User: What is the target, and where is the site?

Advisor: It is a RelE/StbE family addiction module toxin from Bacillota, possibly one domain of it. The site spans helices and strands.

User: The binder is a nanobody, numbered sequentially rather than by an antibody scheme.

Target: MKYKIRINPMAIADVQEIKTYIAEDNPEAAIQMGAVIYSKIENLADFPEMGVSLGAKINLKTDYRFLVCGAYLVFYKIEGEFVSVYRILNGARDYLTVLFSEESSEN

Starting nanobody: QVQLQESGGGLVQPGGSLRLSCAASGFPFDGYYMSWVRQAPGEGREWVSYISMIARSTYYADSVKGRFTIARDNVKNTLYLLMDSLKSDDTAVYYCARATGFAGGSGFREEDYVWGQGTQVTVSS

Predicted structure:
Amino acid sequence: MKYKIRINPMAIADVQEIKTYIAEDNPEAAIQMGAVIYSKIENLADFPEMGVSLGAKINLKTDYRFLVCGAYLVFYKIEGEFVSVYRILNGARDYLTVLFSEESSEN
Amino acid sequence: QVQLQESGGGLVQPGGSLRLSCAASGFPFDGYYMSWVRQAPGEGREWVSYISMIARSTYYADSVKGRFTIARDNVKNTLYLLMDSLKSDDTAVYYCARATGFAGGSGFREEDYVWGQGTQVTVSS
């Protein structure tokens, strides 16, 4: 079964921020990183479970999974027939606070 | 400001070919699925084709499969529709459309797209 990919505008903005950061030193590498990130995201249409389960890794109840793309983690969920990409964050960052503060702001 | 500007339409005889272009600006083009949608006079909108971020996945309506080819150039921020073997039924205004993404986990909805102004394709014998 081939999933439909959808990307949260915040995740698209994350890619633009990553590309801007890299481009300060190497504009060609920035273009290439953008293409690599989106290529790995497109693999999820065929292989939605290929990413690491975040819940299993940190022993927390969450549906997040992630792909590793160089220094960056692509956070996504499998939601019905969709793969929904939510954020794309540096793995050295406190990404748990970023991911779960967005959800907690609804309270 | 998000802008989508279609071009390349015109009058063509049945069996002819056209190439439509859509120049995109004001947003990170390579992060979005892009679509071609057409509307014939007095008809609703028909999704003709769409293409994924790096063109790995494409969709074509059954009415155009094998005749139309969607493509994108992420360096030039341009979407294309190559139309071959045109029929009178292909007469329509063709729109370039960008998905707005998702909010709250809902799927894509047609009212959530950003639309271009359209380009007229007329196929007449």
């Amino acid at each position: 079964m081939k999933y439909k990919i959808r990307i949260n505008p915040m995740a698209i903005a994350d890619v633009q921020e990553i590309k801007t950061y890299i481009a300060e030193d190497n504009p060609e590498a920035a273009i290439q990183m953008g293409a690599v990130i989106y290529s790995k995201i497109e693999n999820l249409a065929d292989f939605p479970e290929m990413g690491v389960s975040l819940g299993a890794k940190i022993n927390l109840k969450t549906d997040y999974r992630f792909l590793v793309c160089g220094a960056y983690l692509v956070f996504y969920k499998i939601e019905g027939e969709f793969v929904s990409v939510y954020r794309i964050l540096n793995g050295a960052r406190d990404y748990l606070t970023v991911l779960f503060s967005e959800e907690s702001s609804e309270n | 400001q998000v802008q989508l500007q279609e071009s390349g339409g015109g009058l063509v005889q049945p069996g002819g070919s056209l190439r439509l272009s859509c120049a995109a600006s004001g947003f990170p083009f390579d992060g979005y699925y892009m679509s071609w949608v057409r509307q014939a006079p007095g008809e609703g909108r028909e999704w003709v084709s769409y293409i994924s971020m790096i063109a790995r996945s494409t969709y074509y309506a059954d009415s155009v499969k094998g005749r139309f080819t969607i493509a994108r150039d992420n360096v030039k921020n341009t979407l294309y529709l190559l139309m071959d073997s045109l029929k009178s039924d292909d007469t329509a205004v063709y729109y370039c459309a960008r998905a707005t993404g998702f909010a709250g986990g809902s799927g894509f909805r047609e009212e959530d797209y950003v639309w271009g102004q359209g380009t007229q394709v007329t196929v007449s014998s």

How are designs judged?

Advisor: Each is compared with the template, the best design so far. All structures and binding outcomes are computational estimates, not measurements.

User: What does M53V+F102Q do?

Advisor: Met53 in CDR2 packs against target Ile7, Tyr38 and Glu42, while Phe102 in CDR3 covers target Arg6, Ile7, Asn8, Ser84 and Tyr86. The pair is predicted to be deleterious. No reliable pose emerges, perhaps because packing is lost, though neither substitution can be blamed alone.

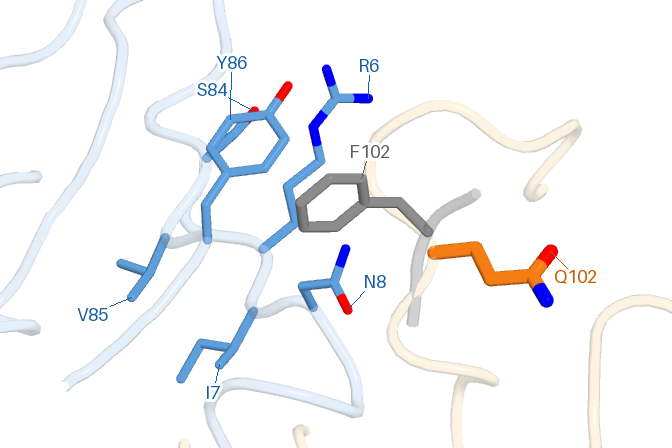
F102Q is overlaid on the template's pose, old side chain gray and new orange, with target residues including Arg6, Ile7 and Tyr86 in blue. The close-ups each come from a single predicted structure, whose polar contacts are dashed; the text follows the consensus of the predictions, so the two can differ.

User: And F102W?

Advisor: Phe102 lies on that largely strand-built patch. Tryptophan is predicted to be strongly beneficial, and this design becomes the template. It meets the same residues, while binder Ile54 loses contact with target Tyr38. The larger ring probably covers the patch more fully.

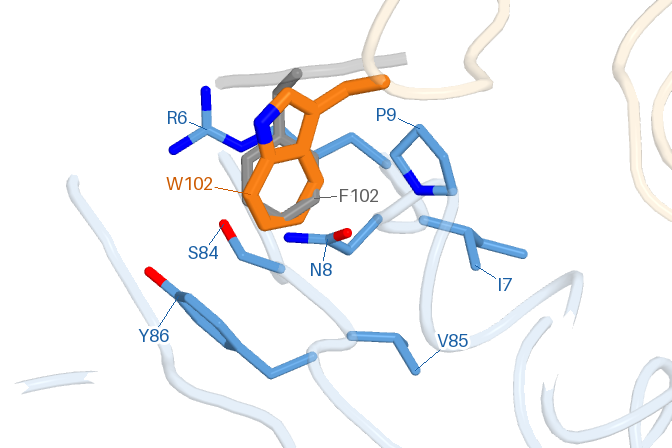
F102W is shown with target Arg6, Asn8 and Tyr86.

User: What about R56E+G101S?

Advisor: Arg56 in CDR2 contacts target Glu42 and hydrogen-bonds to target Asn43; Gly101 in CDR3 grazes target Pro9. Together the substitutions are predicted to be deleterious. Binder Ser101 brushes target Ile7 and Pro9. Binder Glu56 bonds to target Ser39 instead of Asn43 and brings negative charge near Glu42, a plausible cost.

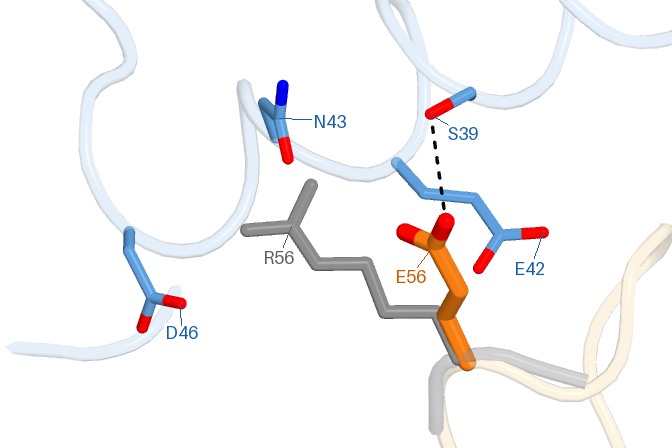
R56E is shown with target Ser39, Glu42 and Asn43.

User: How does W102K fare?

Advisor: Trp102 rests on the patch around target Arg6 and Tyr86. Lysine is predicted to be strongly deleterious, with no dependable pose. The patch seems to prefer a broad ring to a flexible, charged chain.

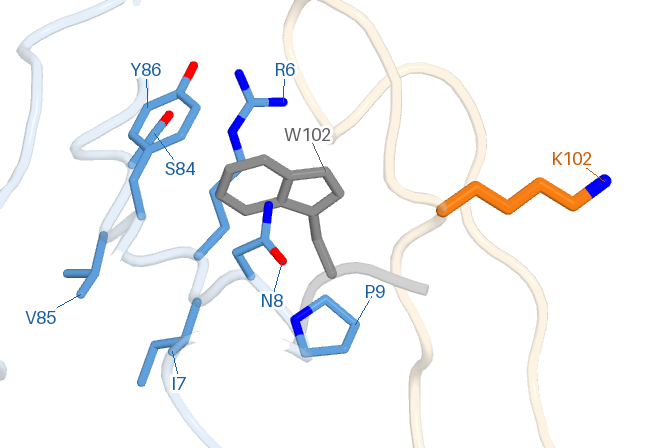
W102K is overlaid on the template's pose near target Arg6 and Tyr86.

User: And Y33Q?

Advisor: Tyr33 in CDR1 only skims target Ile5. The substitution is predicted to be deleterious. Glutamine makes no lasting contact, although binder Trp102 picks up target Val85. These small shifts do not readily explain the result.

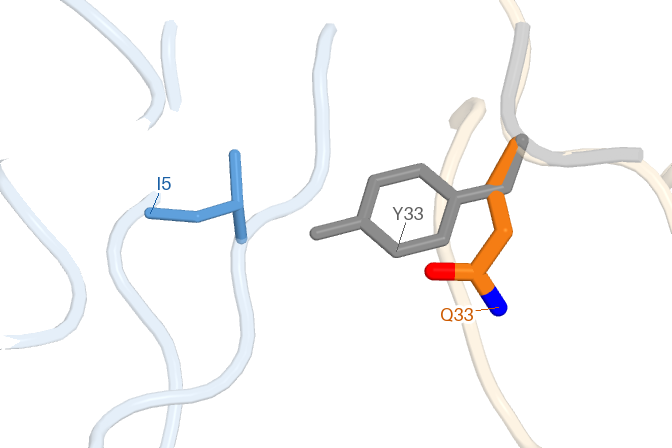
Y33Q is shown with target Ile5.

User: What happens with D30V?

Advisor: Asp30 in CDR1 forms a salt bridge with target Lys19 and leans on target Tyr38. A strongly deleterious effect is predicted. Valine keeps the tyrosine contact but cannot pair with lysine, suggesting that the charge is what matters.

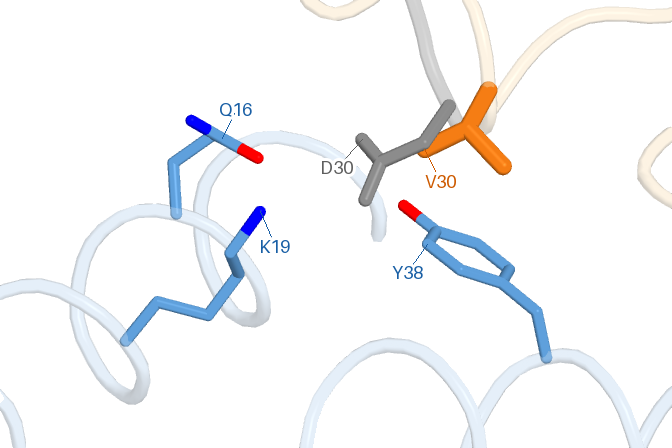
D30V is shown with target Lys19 and Tyr38.

User: What about M53L?

Advisor: Met53 reaches target Ile7, Tyr38 and Glu42. Leucine is predicted to be highly deleterious. It retains the two helix contacts and the backbone hydrogen bond to Glu42, but misses Ile7. A shorter, branched chain apparently cannot reach across to the strand.

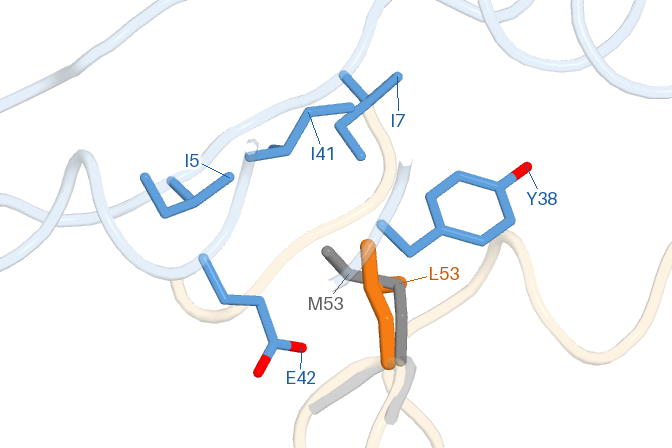
M53L is shown with target Ile7, Tyr38 and Glu42.

User: And P28L+Y32M?

Advisor: Both CDR1 residues sit against target Ile12, and Pro28 also meets target Gln16. The combination is predicted to be strongly deleterious, leaving the nanobody's placement uncertain. Losing proline's rigidity or tyrosine's ring could be responsible, but the effects cannot be separated.

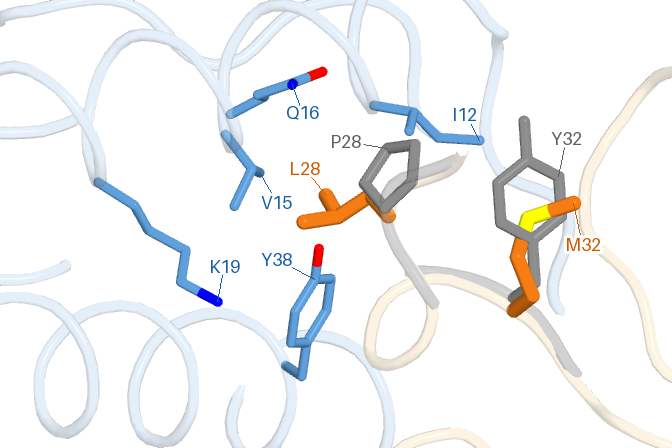
P28L+Y32M is shown with target Ile12 and Gln16.

User: How about G31S+R56G?

Advisor: Gly31 in CDR1 lightly touches target Ile7, Ile12 and Tyr38; Arg56 lies against target Glu42 and Asn43. This design is predicted to be highly deleterious. Serine packs against Ile12 and Tyr38, hydrogen-bonding to the latter. Binder Ile54 regains Tyr38, and binder Gly105 makes a backbone bond with target Ile5. Binder Gly56, however, keeps only its backbone bond to Glu42. The missing arginine may outweigh the gains, or serine may crowd its loop.

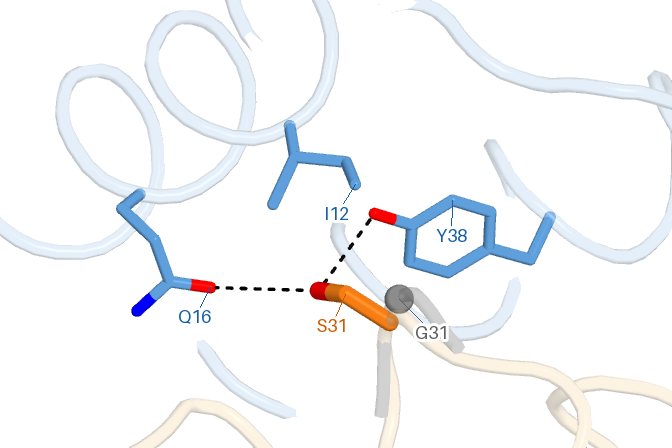
G31S is shown with target Ile12 and Tyr38.

User: What does R56D do?

Advisor: Arg56 hydrogen-bonds to target Asn43, beside target Glu42. Aspartate is predicted to be strongly deleterious and gives no trustworthy pose. Like glutamate and glycine, it lacks arginine's reach and positive charge, which likely suit this acidic spot.

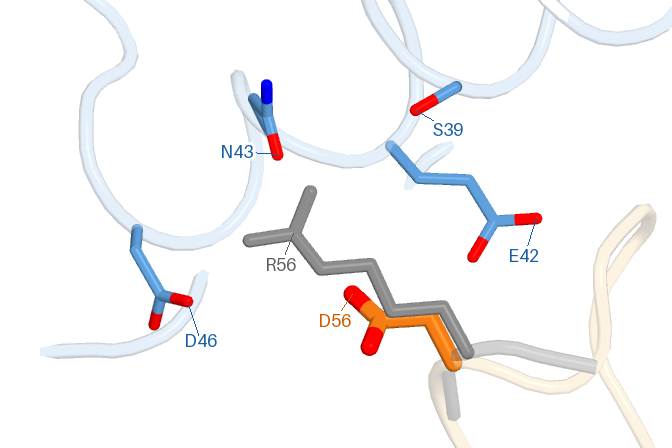
R56D is shown with target Glu42, Asn43 and Asp46.

User: And M53Y?

Advisor: Met53 sits among target Ile7, Tyr38 and Glu42. The prediction for tyrosine is strongly deleterious, with no settled pose. Taken with leucine and valine, this suggests a space suited to a long, slender, flexible chain.

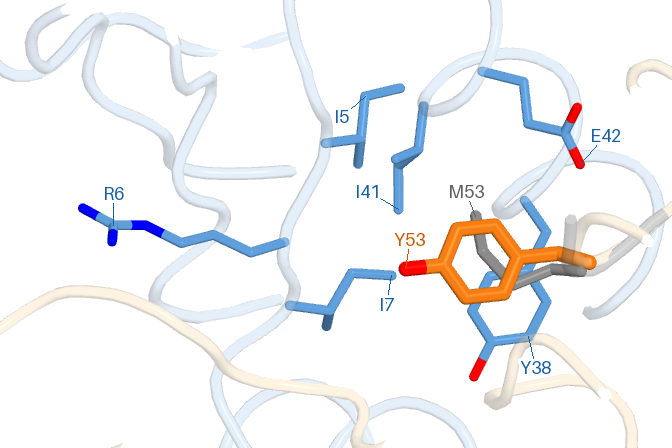
M53Y is shown with target Ile7, Tyr38 and Ile41.

User: What about I54T+T100D?

Advisor: Ile54 in CDR2 contacts target Ser39 and Glu42, bonding to the latter through its backbone; Thr100 in CDR3 has no steady partner. The pair is predicted to be beneficial, and both enter the template. Binder Thr54 adds a side-chain hydrogen bond to Glu42 and touches target Tyr38. Binder Arg56 gains a salt bridge with Glu42 and a bond to its backbone. This richer polar network may explain the gain, though binder Asp100, also without a steady partner, could contribute indirectly.

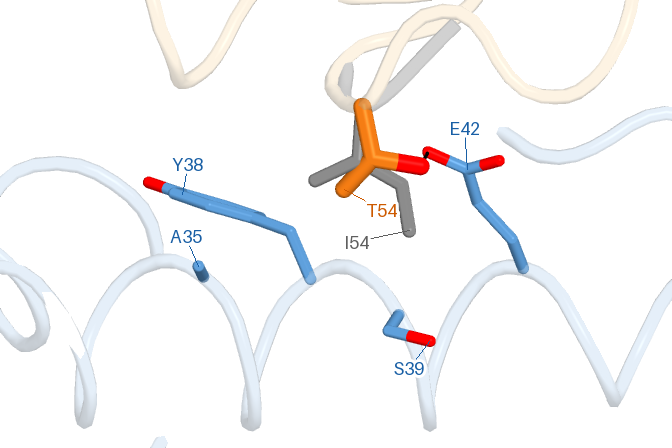
I54T is shown with target Tyr38, Ser39 and Glu42.

User: How does G31Q fare?

Advisor: Gly31 just brushes target Ile7, Ile12 and Tyr38. Glutamine is predicted to be highly deleterious, and the complex cannot be modelled with confidence. There may be little room for a side chain, consistent with the earlier serine design.

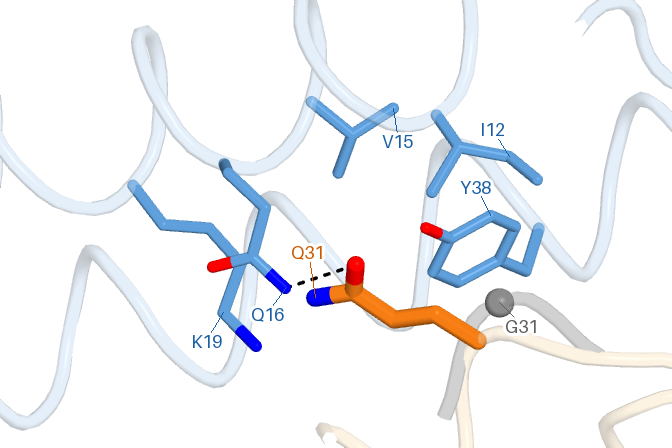
G31Q is shown with target Ile12, Gln16 and Tyr38.

User: And Y33K?

Advisor: Tyr33 makes glancing contact with target Ile5. This substitution is predicted to be strongly deleterious. Lysine still grazes Ile5, but binder Arg56 and Ala103 lose hydrogen bonds to the backbones of target Glu42 and Ile7, respectively. Since glutamine also fares poorly, the ring may support the neighbouring loops.

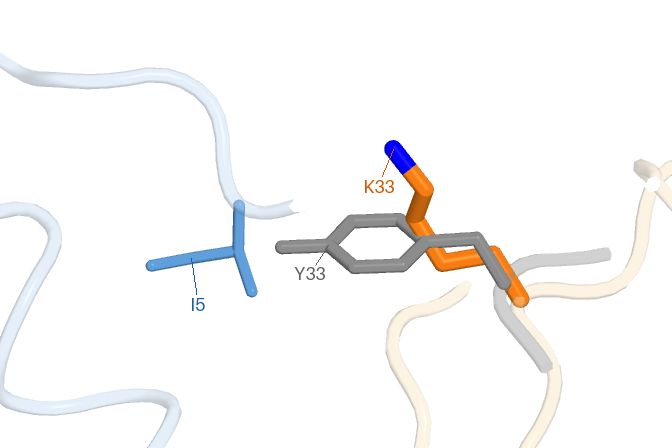
Y33K is shown with target Ile5.

User: What happens with S52R?

Advisor: Ser52 in CDR2 hydrogen-bonds to target Glu42. A strongly deleterious outcome is predicted, without a reliable pose. Despite its complementary charge, arginine is probably too bulky to replace the small hydroxyl.

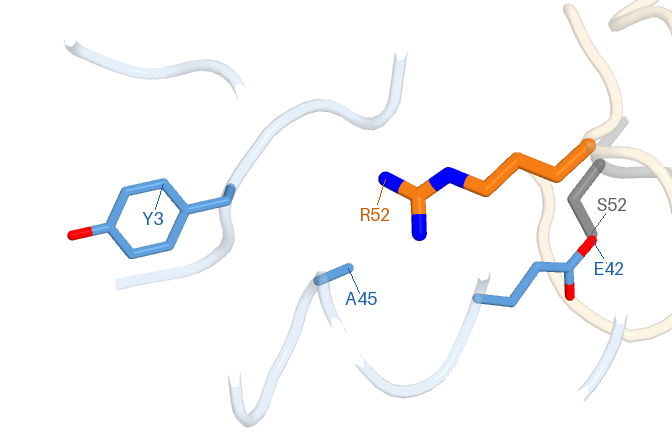
S52R is shown with target Tyr3, Glu42 and Ala45.

User: And A103S?

Advisor: Ala103 in CDR3 pairs backbone to backbone with target Ile7. Serine is predicted to be beneficial and joins the template. That bond persists, while binder Arg56 loses its salt bridge with target Glu42, so the contacts leave the gain unexplained.

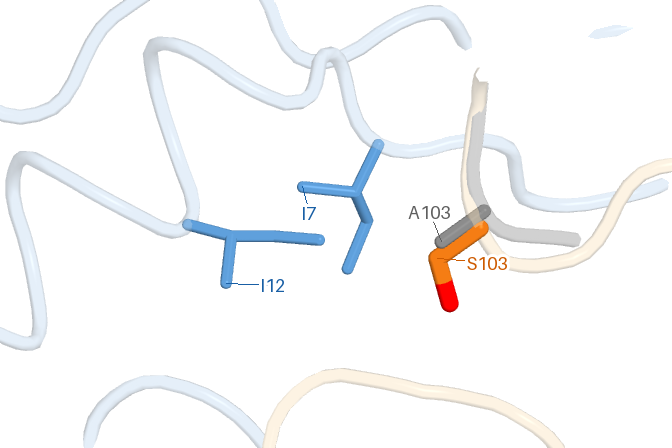
A103S is shown with target Ile7 and Ile12.

User: Which design ranks highest overall?

Advisor: The one carrying I54T+T100D+F102W+A103S. It has a confidently modelled interface and is predicted to bind far better than the starting nanobody.

Its sequence: QVQLQESGGGLVQPGGSLRLSCAASGFPFDGYYMSWVRQAPGEGREWVSYISMTARSTYYADSVKGRFTIARDNVKNTLYLLMDSLKSDDTAVYYCARADGWSGGSGFREEDYVWGQGTQVTVSS

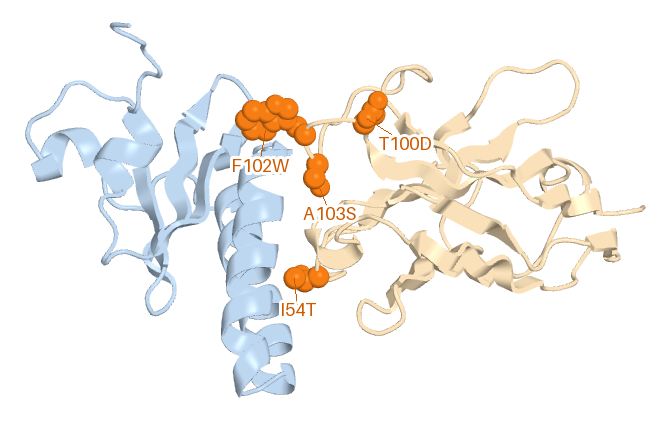
The whole complex shows the target in pale blue and the nanobody in pale orange, with side chains that differ from the start as orange spheres.

User: What does this target want from a binder?

Advisor: The predictions favor contact from all three loops. In CDR3, they favor a large aromatic, Trp102, on the target's strands, with Ser103 backbone-paired to target Ile7. In CDR2, they favor slender Met53 bridging strand and helix, and Ser52, Thr54 and Arg56 offering hydrogen bonds around target Glu42, although Thr54 is assessed only alongside Asp100. In CDR1, they favor acidic Asp30 facing target Lys19, glycine at 31 and tyrosine at 33, with Pro28 and Tyr32, judged as a pair, against target Ile12.

They disfavor acidic residues at binder position 56, bulk at 31 or 52, branched or aromatic chains at 53, and giving up the charge at 30 or the rings at 33 and 102.